# Designing a minibinder for Treponema dihydrofolate reductase

The target is dihydrofolate reductase from Treponema: MIALIAARSKNNVIGKNGRLPWNIPEDLKRFKKLTDGNTVIMGRKTFEDIGAPLVNRFNIVLSRTKKIKTENCITAENFSEALKKAASSDVFIIGGEAVFREALPIVDIMYITEIDAEYSGDTYFPQFELTEFERTEGHKIDTPVPYRYVTYIKKIKIL

The starting design is a minibinder of 63 residues: SATEAANRFFLRHLRRLKRELKKAKGDKEKEKEIEEKIENAFLFFAVVLDEENAEKLKKLLEQ

This is the structural model for those sequences.
């Protein structure tokens, strides 16, 4: 299963200067819980912004120039190669903007934290066709920043 | 180990950010941006990577 996991503001921001503009520790805990024990795919800039491979996950960093080969972290030149090298049946695409854009046509599910506030930023979640997904939203969590967990499940095409 | 490797990567990352903060001395807006980057990195590391070692690294950087 190919999953995407992201958090975005009301105005579709996902980052500013290599960081999240908000501070929601419970969302980071959810990110860990969902991705633990699985393969994660990320862009080089996202890897550099995080600053380390994610422990207890198999990390694939998309880069044509950088080479990483450690026990739990490798590079792949493109998305197709990354999917072939995945070490688990579930794969989580964790960003950034360009990688999300490339992943949208092939994802089965998107776990998106939707923050009910506007933020200034320099990276955005890509536009996507809402009618291709079934949207299920959780209850609103009001403090300290209002947000909710939203799941987008790709509709099965019946021929 | 994968944890020791991640800690070495993360320490290098923090040292890089700390050097950027020194270079930004006198530019209060840039200083604030880099300080927020450091805080965000610690939160991510503590929650997602290694809670026990994140606190130790935070203390080392404050010295």
């Amino acid at each position: 299963m190919i999953a995407l996991i992201a958090a975005r503001s009301k105005n579709n921001v996902i980052g500013k200067n290599g960081r999240l503009p908000w501070n929601i520790p419970e969302d980071l805990k959810r990110f860990k819980k969902l991705t633990d024990g699985n393969t994660v795919i990320m862009g080089r800039k996202t890897f550099e912004d995080i600053g380390a491979p994610l422990v207890n996950r198999f990390n694939i960093v998309l880069s044509r120039t950088k080479k990483i080969k450690t026990e739990n972290c490798i590079t792949a030149e493109n998305f197709s190669e990354a999917l072939k090298k995945a070490a688990s049946s579930d794969v989580f695409i964790i960003g950034g903007e360009a990688v999300f854009r490339e992943a949208l046509p092939i994802v089965d599910i998107m776990y998106i934290t939707e923050i009910d506030a506007e933020y200034s930023g320099d990276t955005y979640f890509p536009q996507f066709e809402l009618t291709e997904f079934e949207r299920t939203e959780g209850h609103k969590i009001d403090t300290p920043v209002p947000y909710r967990y939203v799941t987008y499940i790709k509709k099965i095409k019946i021929l | 180990s994968a944890t020791e490797a991640a800690n070495r990567f993360f320490l290098r990352h923090l040292r890089r950010l700390k050097r950027e903060l020194k270079k930004a001395k006198g530019d209060k807006e840039k200083e604030k941006e880099i300080e927020e980057k450091i805080e965000n990195a610690f939160l991510f590391f503590a929650v997602v990577l290694d809670e026990e070692n994140a606190e130790k690294l935070k203390k080392l950087l404050e010295q």

The structures are computed rather than measured, and every verdict on binding comes from a prediction of interface quality.

## The binder's first two helices

Trial 1 changes the binder in three places: A to I at position 2 in helix 1, and L to F at position 43 and L to K at position 49 in helix 2. The starting design, our running best, cannot be placed reliably on the target, so the old contacts are unknown. The variant's predicted affinity comes out behind. Its placement is also uncertain, leaving no contacts to explain the drop.

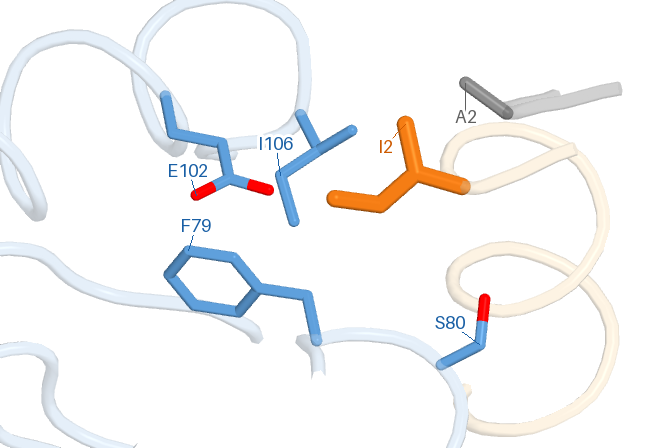
A to I at position 2 near target F79, S80, E102 and I106, with the old binder laid onto the new pose; in close-ups the old side chain is gray, the new one orange and target residues blue. Here and below, any dashes link polar atoms that lie close in one sampled model; the description keeps to bonds found in a majority of the models.

Trial 2 substitutes A to N at position 6, a helix 1 site with no known partners. Predicted target binding is diminished, and the complex stays ill defined. Asparagine favors helices less than alanine does, which may contribute.

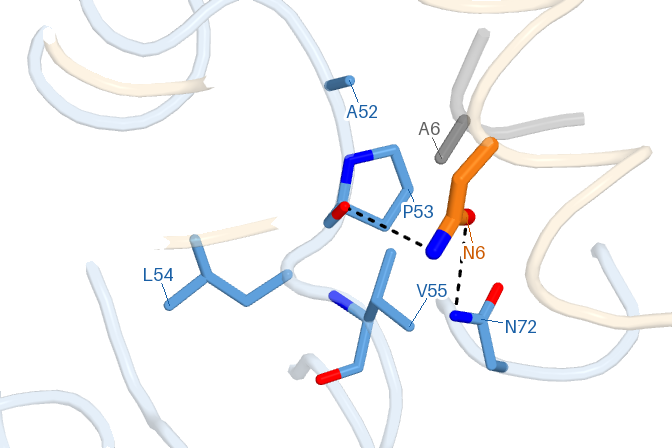
A to N at position 6, with target A52, P53, L54, V55 and N72.

Trial 3 combines F to Q at position 10 and H to N at position 13, in helix 1, with V to E at position 47 in helix 2. Their old contacts are likewise unknown. Relative to the running best, the variant is predicted to be a poorer binder. It finds no dependable pose, and the loss of nonpolar surface is only a possible cause.

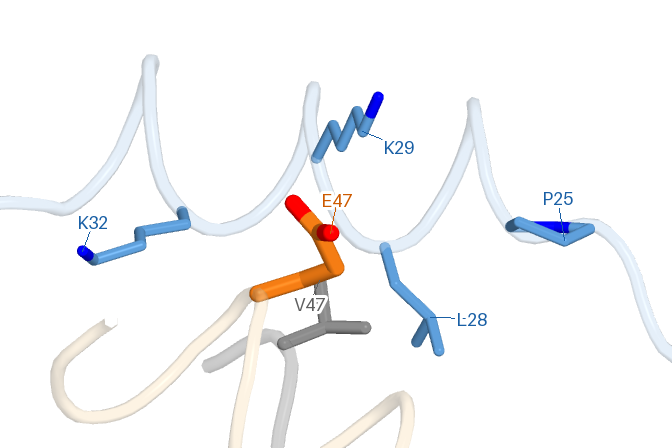
V to E at position 47, with target P25, L28, K29 and K32.

Trial 4 returns to the same helix 1 alanine with A to I at position 6. The computed effect is unfavorable for binding, again without a trustworthy pose. Both a polar and a nonpolar replacement fare worse, so this site may prefer a small side chain.

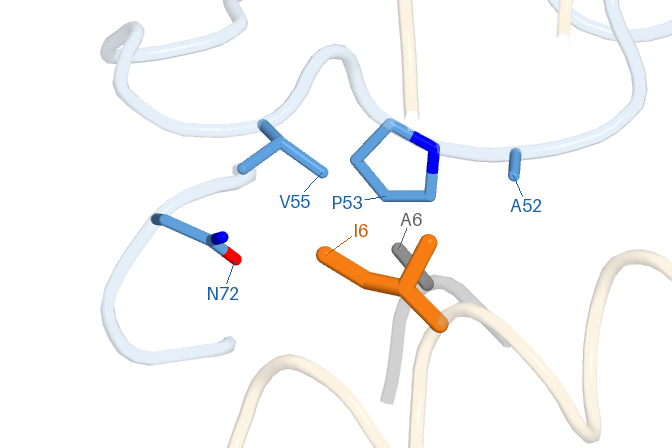
A to I at position 6, with target A52, P53, V55 and N72.

Trial 5 substitutes L to N at position 49, at the end of helix 2, where the leucine has no assignable contacts. Predicted binding far surpasses that of the running best, and this variant takes its place. The complex now has a well-defined pose. Binder N49 hydrogen bonds to the backbone of target P53 and V55 and lies against L54 and V55. A loop can leave backbone groups exposed, and an amide can pair with them where leucine cannot. These bonds probably anchor the binder.

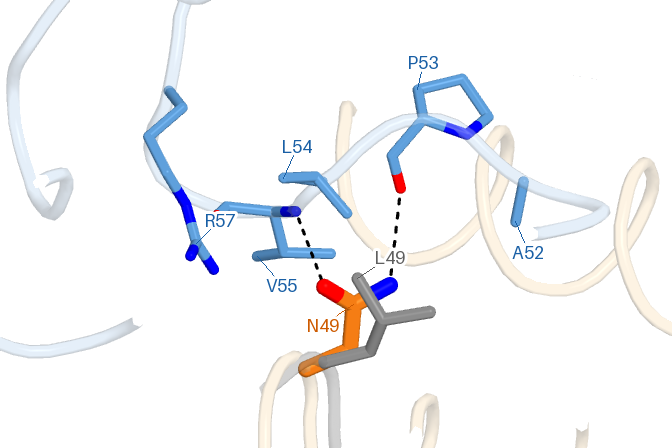
L to N at position 49, with target A52, P53, L54, V55 and R57.

## Along the target's loops

Trial 6 pairs A to Y at position 2 with E to L at position 33, in helix 2. Binder A2 touches target N72 and hydrogen bonds to E71 through backbone, while binder E33 touches and hydrogen bonds to target N17. The variant's predicted affinity comes out behind the running best. Binder Y2 rests against target E71 and N72, and binder L33 against N17, but both hydrogen bonds are gone. Extra nonpolar contact seems a poor exchange at these polar sites, though either substitution could be responsible.

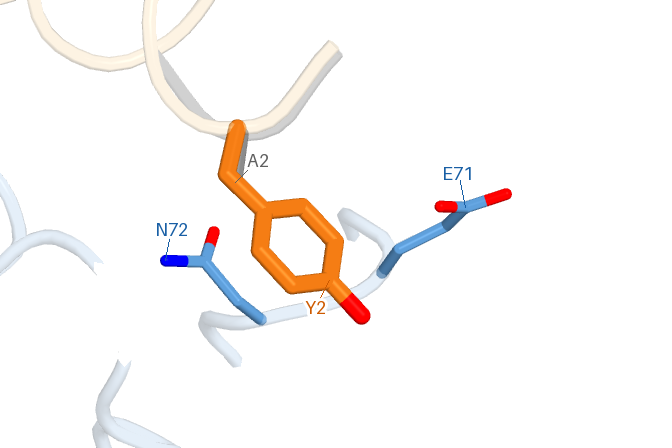
A to Y at position 2, with target E71 and N72.

Trial 7 substitutes F to L at position 9 in helix 1, whose ring meets target F47, A52, P53 and T70. Predicted binding is about preserved, and the running best stands. The leucine reaches only P53. Binder A2 and F10 lose their hydrogen bonds and binder F45 leaves target A52, while binder N40 gains a bond to the backbone of target L20. That gain may offset some losses, but the contacts do not fully explain the tie.

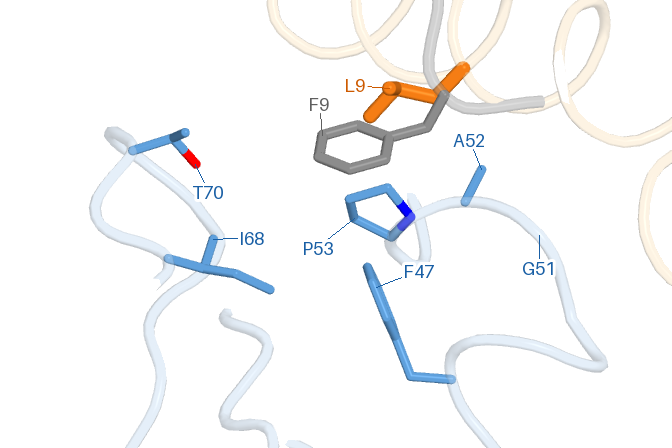
F to L at position 9, with target F47, G51, A52, P53, I68 and T70.

Trial 8 substitutes K to F at position 37 in helix 2, where the lysine only grazes target N17. The change gives a predicted binder roughly equivalent to the running best and is not kept. The ring lies against target G18, R19 and D49. This polar, partly charged patch probably offers little reward for covering it with a hydrophobic group.

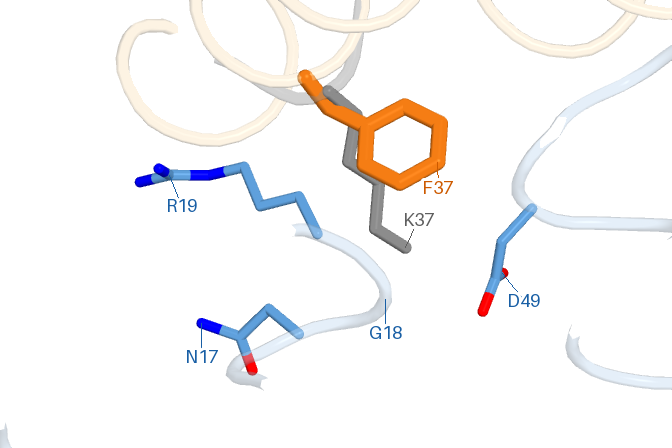
K to F at position 37, with target N17, G18, R19 and D49.

Trial 9 substitutes F to Y at position 45, a helix 2 residue resting on target A52. The computed effect is neutral for binding, so phenylalanine stays. Tyrosine makes the same contact, and its hydroxyl finds no target partner. The shared ring appears to do the work.

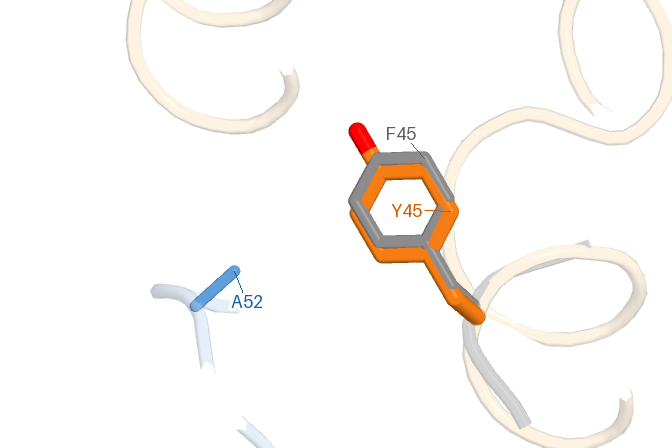
F to Y at position 45, with target A52.

Trial 10 combines A to V at position 5 in helix 1 with D to G at position 50, in the loop after helix 2. Neither old residue touches the target consistently. Predicted binding surpasses that of the running best, and both substitutions are carried forward. Binder V5 takes over the contact with target T70 from binder F9, and binder F44 gains contact with target F31. Binder G50 stays clear of the target. Valine may fill a small gap, or glycine may let the neighboring N49 settle more easily; the trial cannot separate the two.

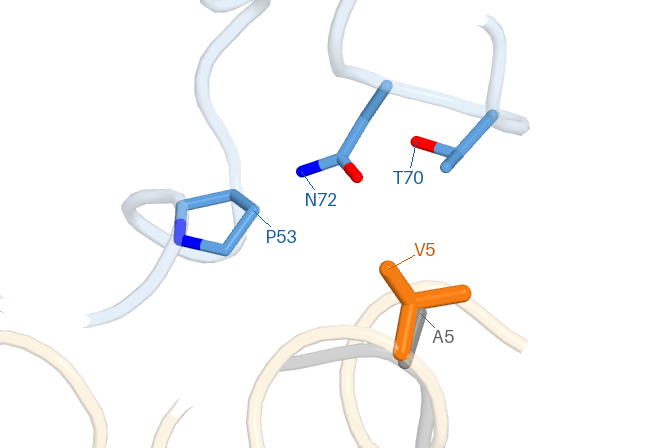
A to V at position 5, with target P53, T70 and N72.

Trial 11 makes N to S at position 40 and L to E at position 43, in helix 2, plus N to Q at position 53 in helix 3. Binder N40 touches target R19, binder L43 sits on target L28, and binder N53 has no lasting contact. The variant's predicted affinity comes out ahead, making it the running best. Binder S40 keeps the R19 contact, E43 merely brushes target N23 and L28, and Q53 remains away from the target. These contacts do not explain the gain, and no single substitution can be credited.

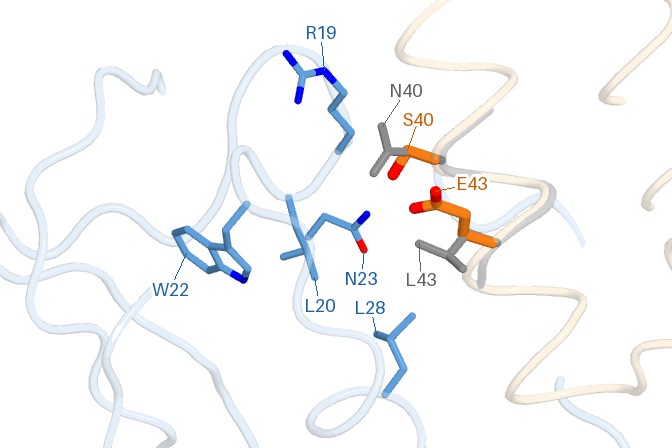
N to S at position 40 and L to E at position 43, with target R19, L20, W22, N23 and L28.

## The end of helix 2 and the facing helix 1

Trial 12 combines R to K at position 12 in helix 1, V to N at position 48 in helix 2, and K to E at position 56 in helix 3. Only V48 engages the target steadily, touching F31 and L54 and making a backbone hydrogen bond with R57. Predicted binding is essentially preserved, so nothing is adopted. Binder N48 keeps those interactions and adds packing and another hydrogen bond with R57, while K12 and E56 stay out of contact. Binder A2 leaves target N72 and binder N49 leaves target L54, which may cancel the gain.

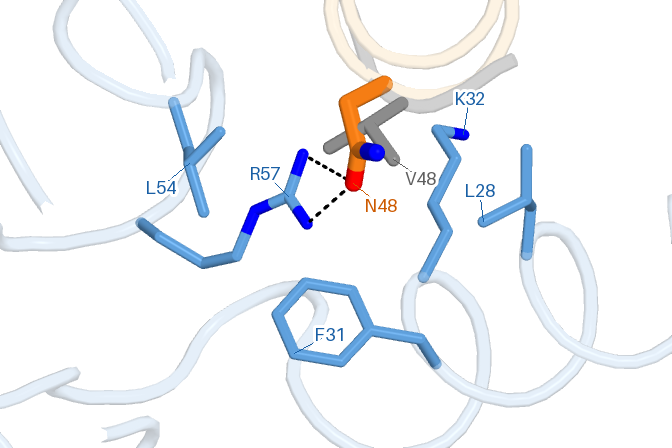
V to N at position 48, with target L28, F31, K32, L54 and R57.

Trial 13 pairs V to W at position 47 with N to K at position 49. Binder V47 sits against target L28 and K29, and N49 holds the backbone of target P53 and V55. Relative to the running best, the variant is predicted to be a far poorer binder. It can no longer be placed with confidence. Tryptophan may crowd the target helix, and a long, flexible lysine may fail to reproduce the amide's bonds. Either or both could be the cause.

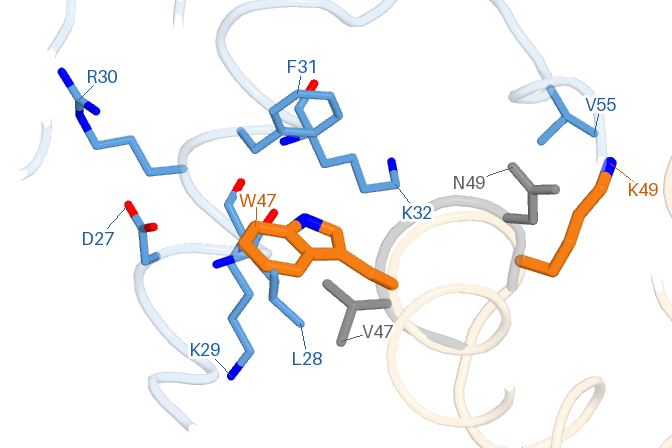
V to W at position 47 and N to K at position 49, with the variant laid onto the earlier design's pose beside target D27, L28, K29, R30, F31, K32 and V55.

Trial 14 makes A to N at position 6, E to A at position 33 and N to A at position 49. Binder A6 lightly touches target A52, P53 and V55, binder E33 skims target N17, and N49 bonds to the target backbone. The computed effect is strongly unfavorable for binding, and the defined pose disappears. Losing the amide at position 49 is a likely cause, but asparagine at position 6 also hurt on its own in trial 2.

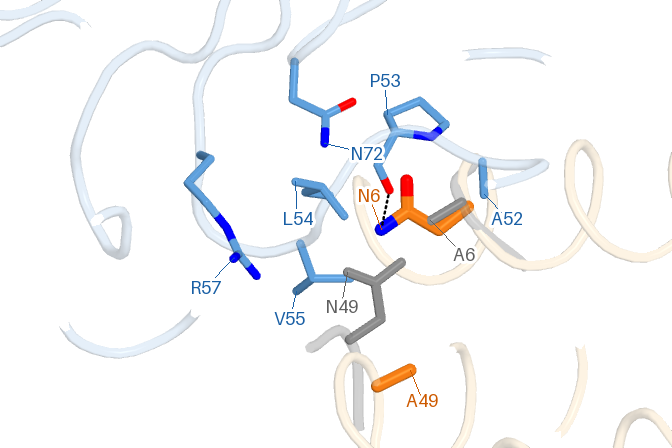
A to N at position 6 and N to A at position 49, with target A52, P53, L54, V55, R57 and N72.

Trial 15 combines A to E at position 2, H to F at position 13 and N to G at position 49. Binder A2 touches target N72, H13 touches target G51 and hydrogen bonds to the backbone of E48, and N49 grips the P53 to V55 stretch. Predicted binding trails that of the running best, although a pose survives.

Binder F13 lies on target D49 and G51 without the hydrogen bond, and G49 only grazes V55 and R57. Binder F10 also loses its bond to target G51, and F44 leaves L54. In return, binder E2 touches target V55 and N72 and bonds to the backbone of N56, and binder K37 forms a salt bridge with target D49. Binder F9 and Q53 reach target T70 and V55, respectively. These additions may sustain the pose without N49, yet apparently do not repay the losses.

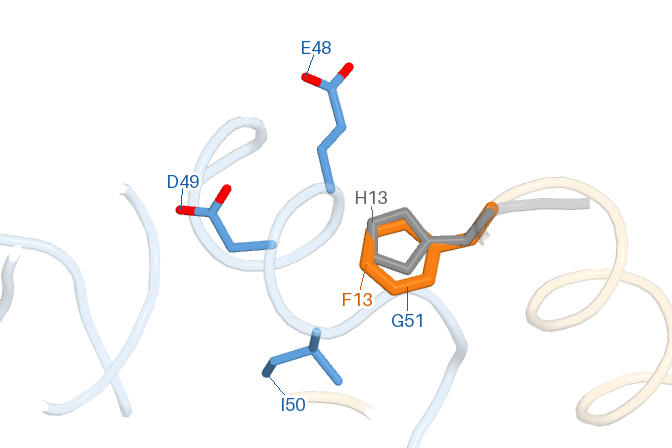
H to F at position 13, with target E48, D49, I50 and G51.

Trial 16 makes A to L at position 6, F to Y at position 44 and N to Y at position 49. Binder A6 and N49 flank the target's P53 loop, while binder F44 nestles among target L28, F31, I50 and L54. The variant's predicted affinity comes out far behind, with no reliable pose. All three side chains grow and the amide is lost, so crowding and missing bonds are both plausible causes.

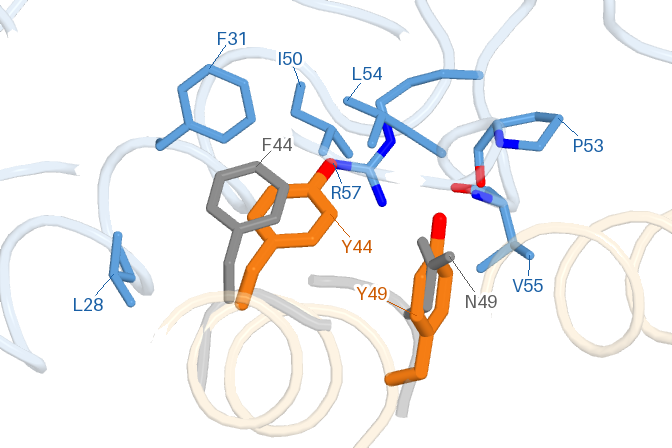
F to Y at position 44 and N to Y at position 49, with the variant laid onto the earlier design's pose beside target L28, F31, I50, P53, L54, V55 and R57.

Trial 17 tests V to N at position 48 alone, replacing the valine that meets target F31, L54 and R57. Predicted binding is about preserved, and valine stays. As in trial 12, asparagine adds packing and a hydrogen bond with R57, while binder A2 and N49 lose contact with target N72 and L54, respectively. The exchange therefore follows from this substitution, and it seems to break even.

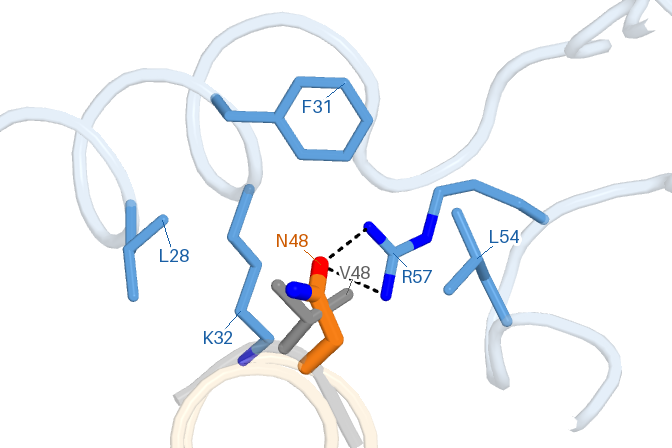
V to N at position 48, with target L28, F31, K32, L54 and R57.

Trial 18 pairs A to F at position 6 with F to Y at position 44. Binder A6 sits lightly against the target's P53 loop, and F44 occupies the hydrophobic patch around target F31. Relative to the running best, the pair is predicted to make a far poorer binder. The pose is lost even with N49 present. A ring at position 6 may collide with the loop, or the tyrosine hydroxyl may be buried without a partner. Tyrosine at position 44 is never tested alone, so its share is unknown.

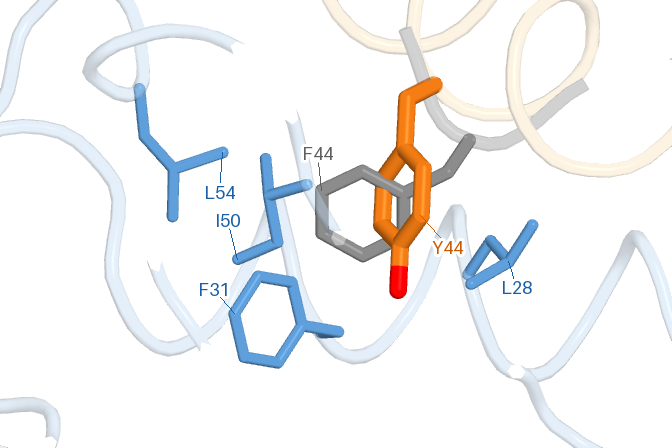
F to Y at position 44, with target L28, F31, I50 and L54.

## The interface as a whole

The best design overall comes from trial 11: SATEVANRFFLRHLRRLKRELKKAKGDKEKEKEIEEKIESAFEFFAVVNGEEQAEKLKKLLEQ

It carries A to V at position 5, N to S at position 40, L to E at position 43, L to N at position 49, D to G at position 50 and N to Q at position 53. Its modelled interface is well defined, and its predicted binding is far better than that of the start.

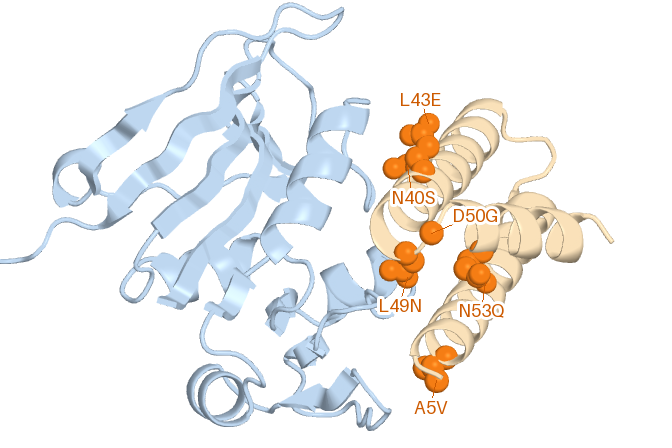
The whole final complex, with the target pale blue, the binder pale orange and side chains that differ from the start as orange spheres.

The predictions most clearly favor asparagine at binder position 49, bonding to the backbone of target P53 and V55. Beside it, the best design places F44 on target L28, F31, I50 and L54, and a compact V47 on L28 and K29. Position 48 accepts valine or asparagine, and position 45 either phenylalanine or tyrosine.

On helix 1, binder F10 and H13 lie against target G51 and bond to the backbone of G51 and E48, respectively. Position 9 covers target P53 with either phenylalanine or leucine. Small residues at positions 2 and 5 meet target N72 and T70, while binder E36 forms a salt bridge with target R19, which S40 also touches.

The predictions favor keeping alanine at position 6 and give no reward for an aromatic ring at position 37. They caution against replacing N49 and, on evidence from combined substitutions only, against tryptophan at position 47, tyrosine at position 44, and trading hydrogen bonds to the target for nonpolar bulk.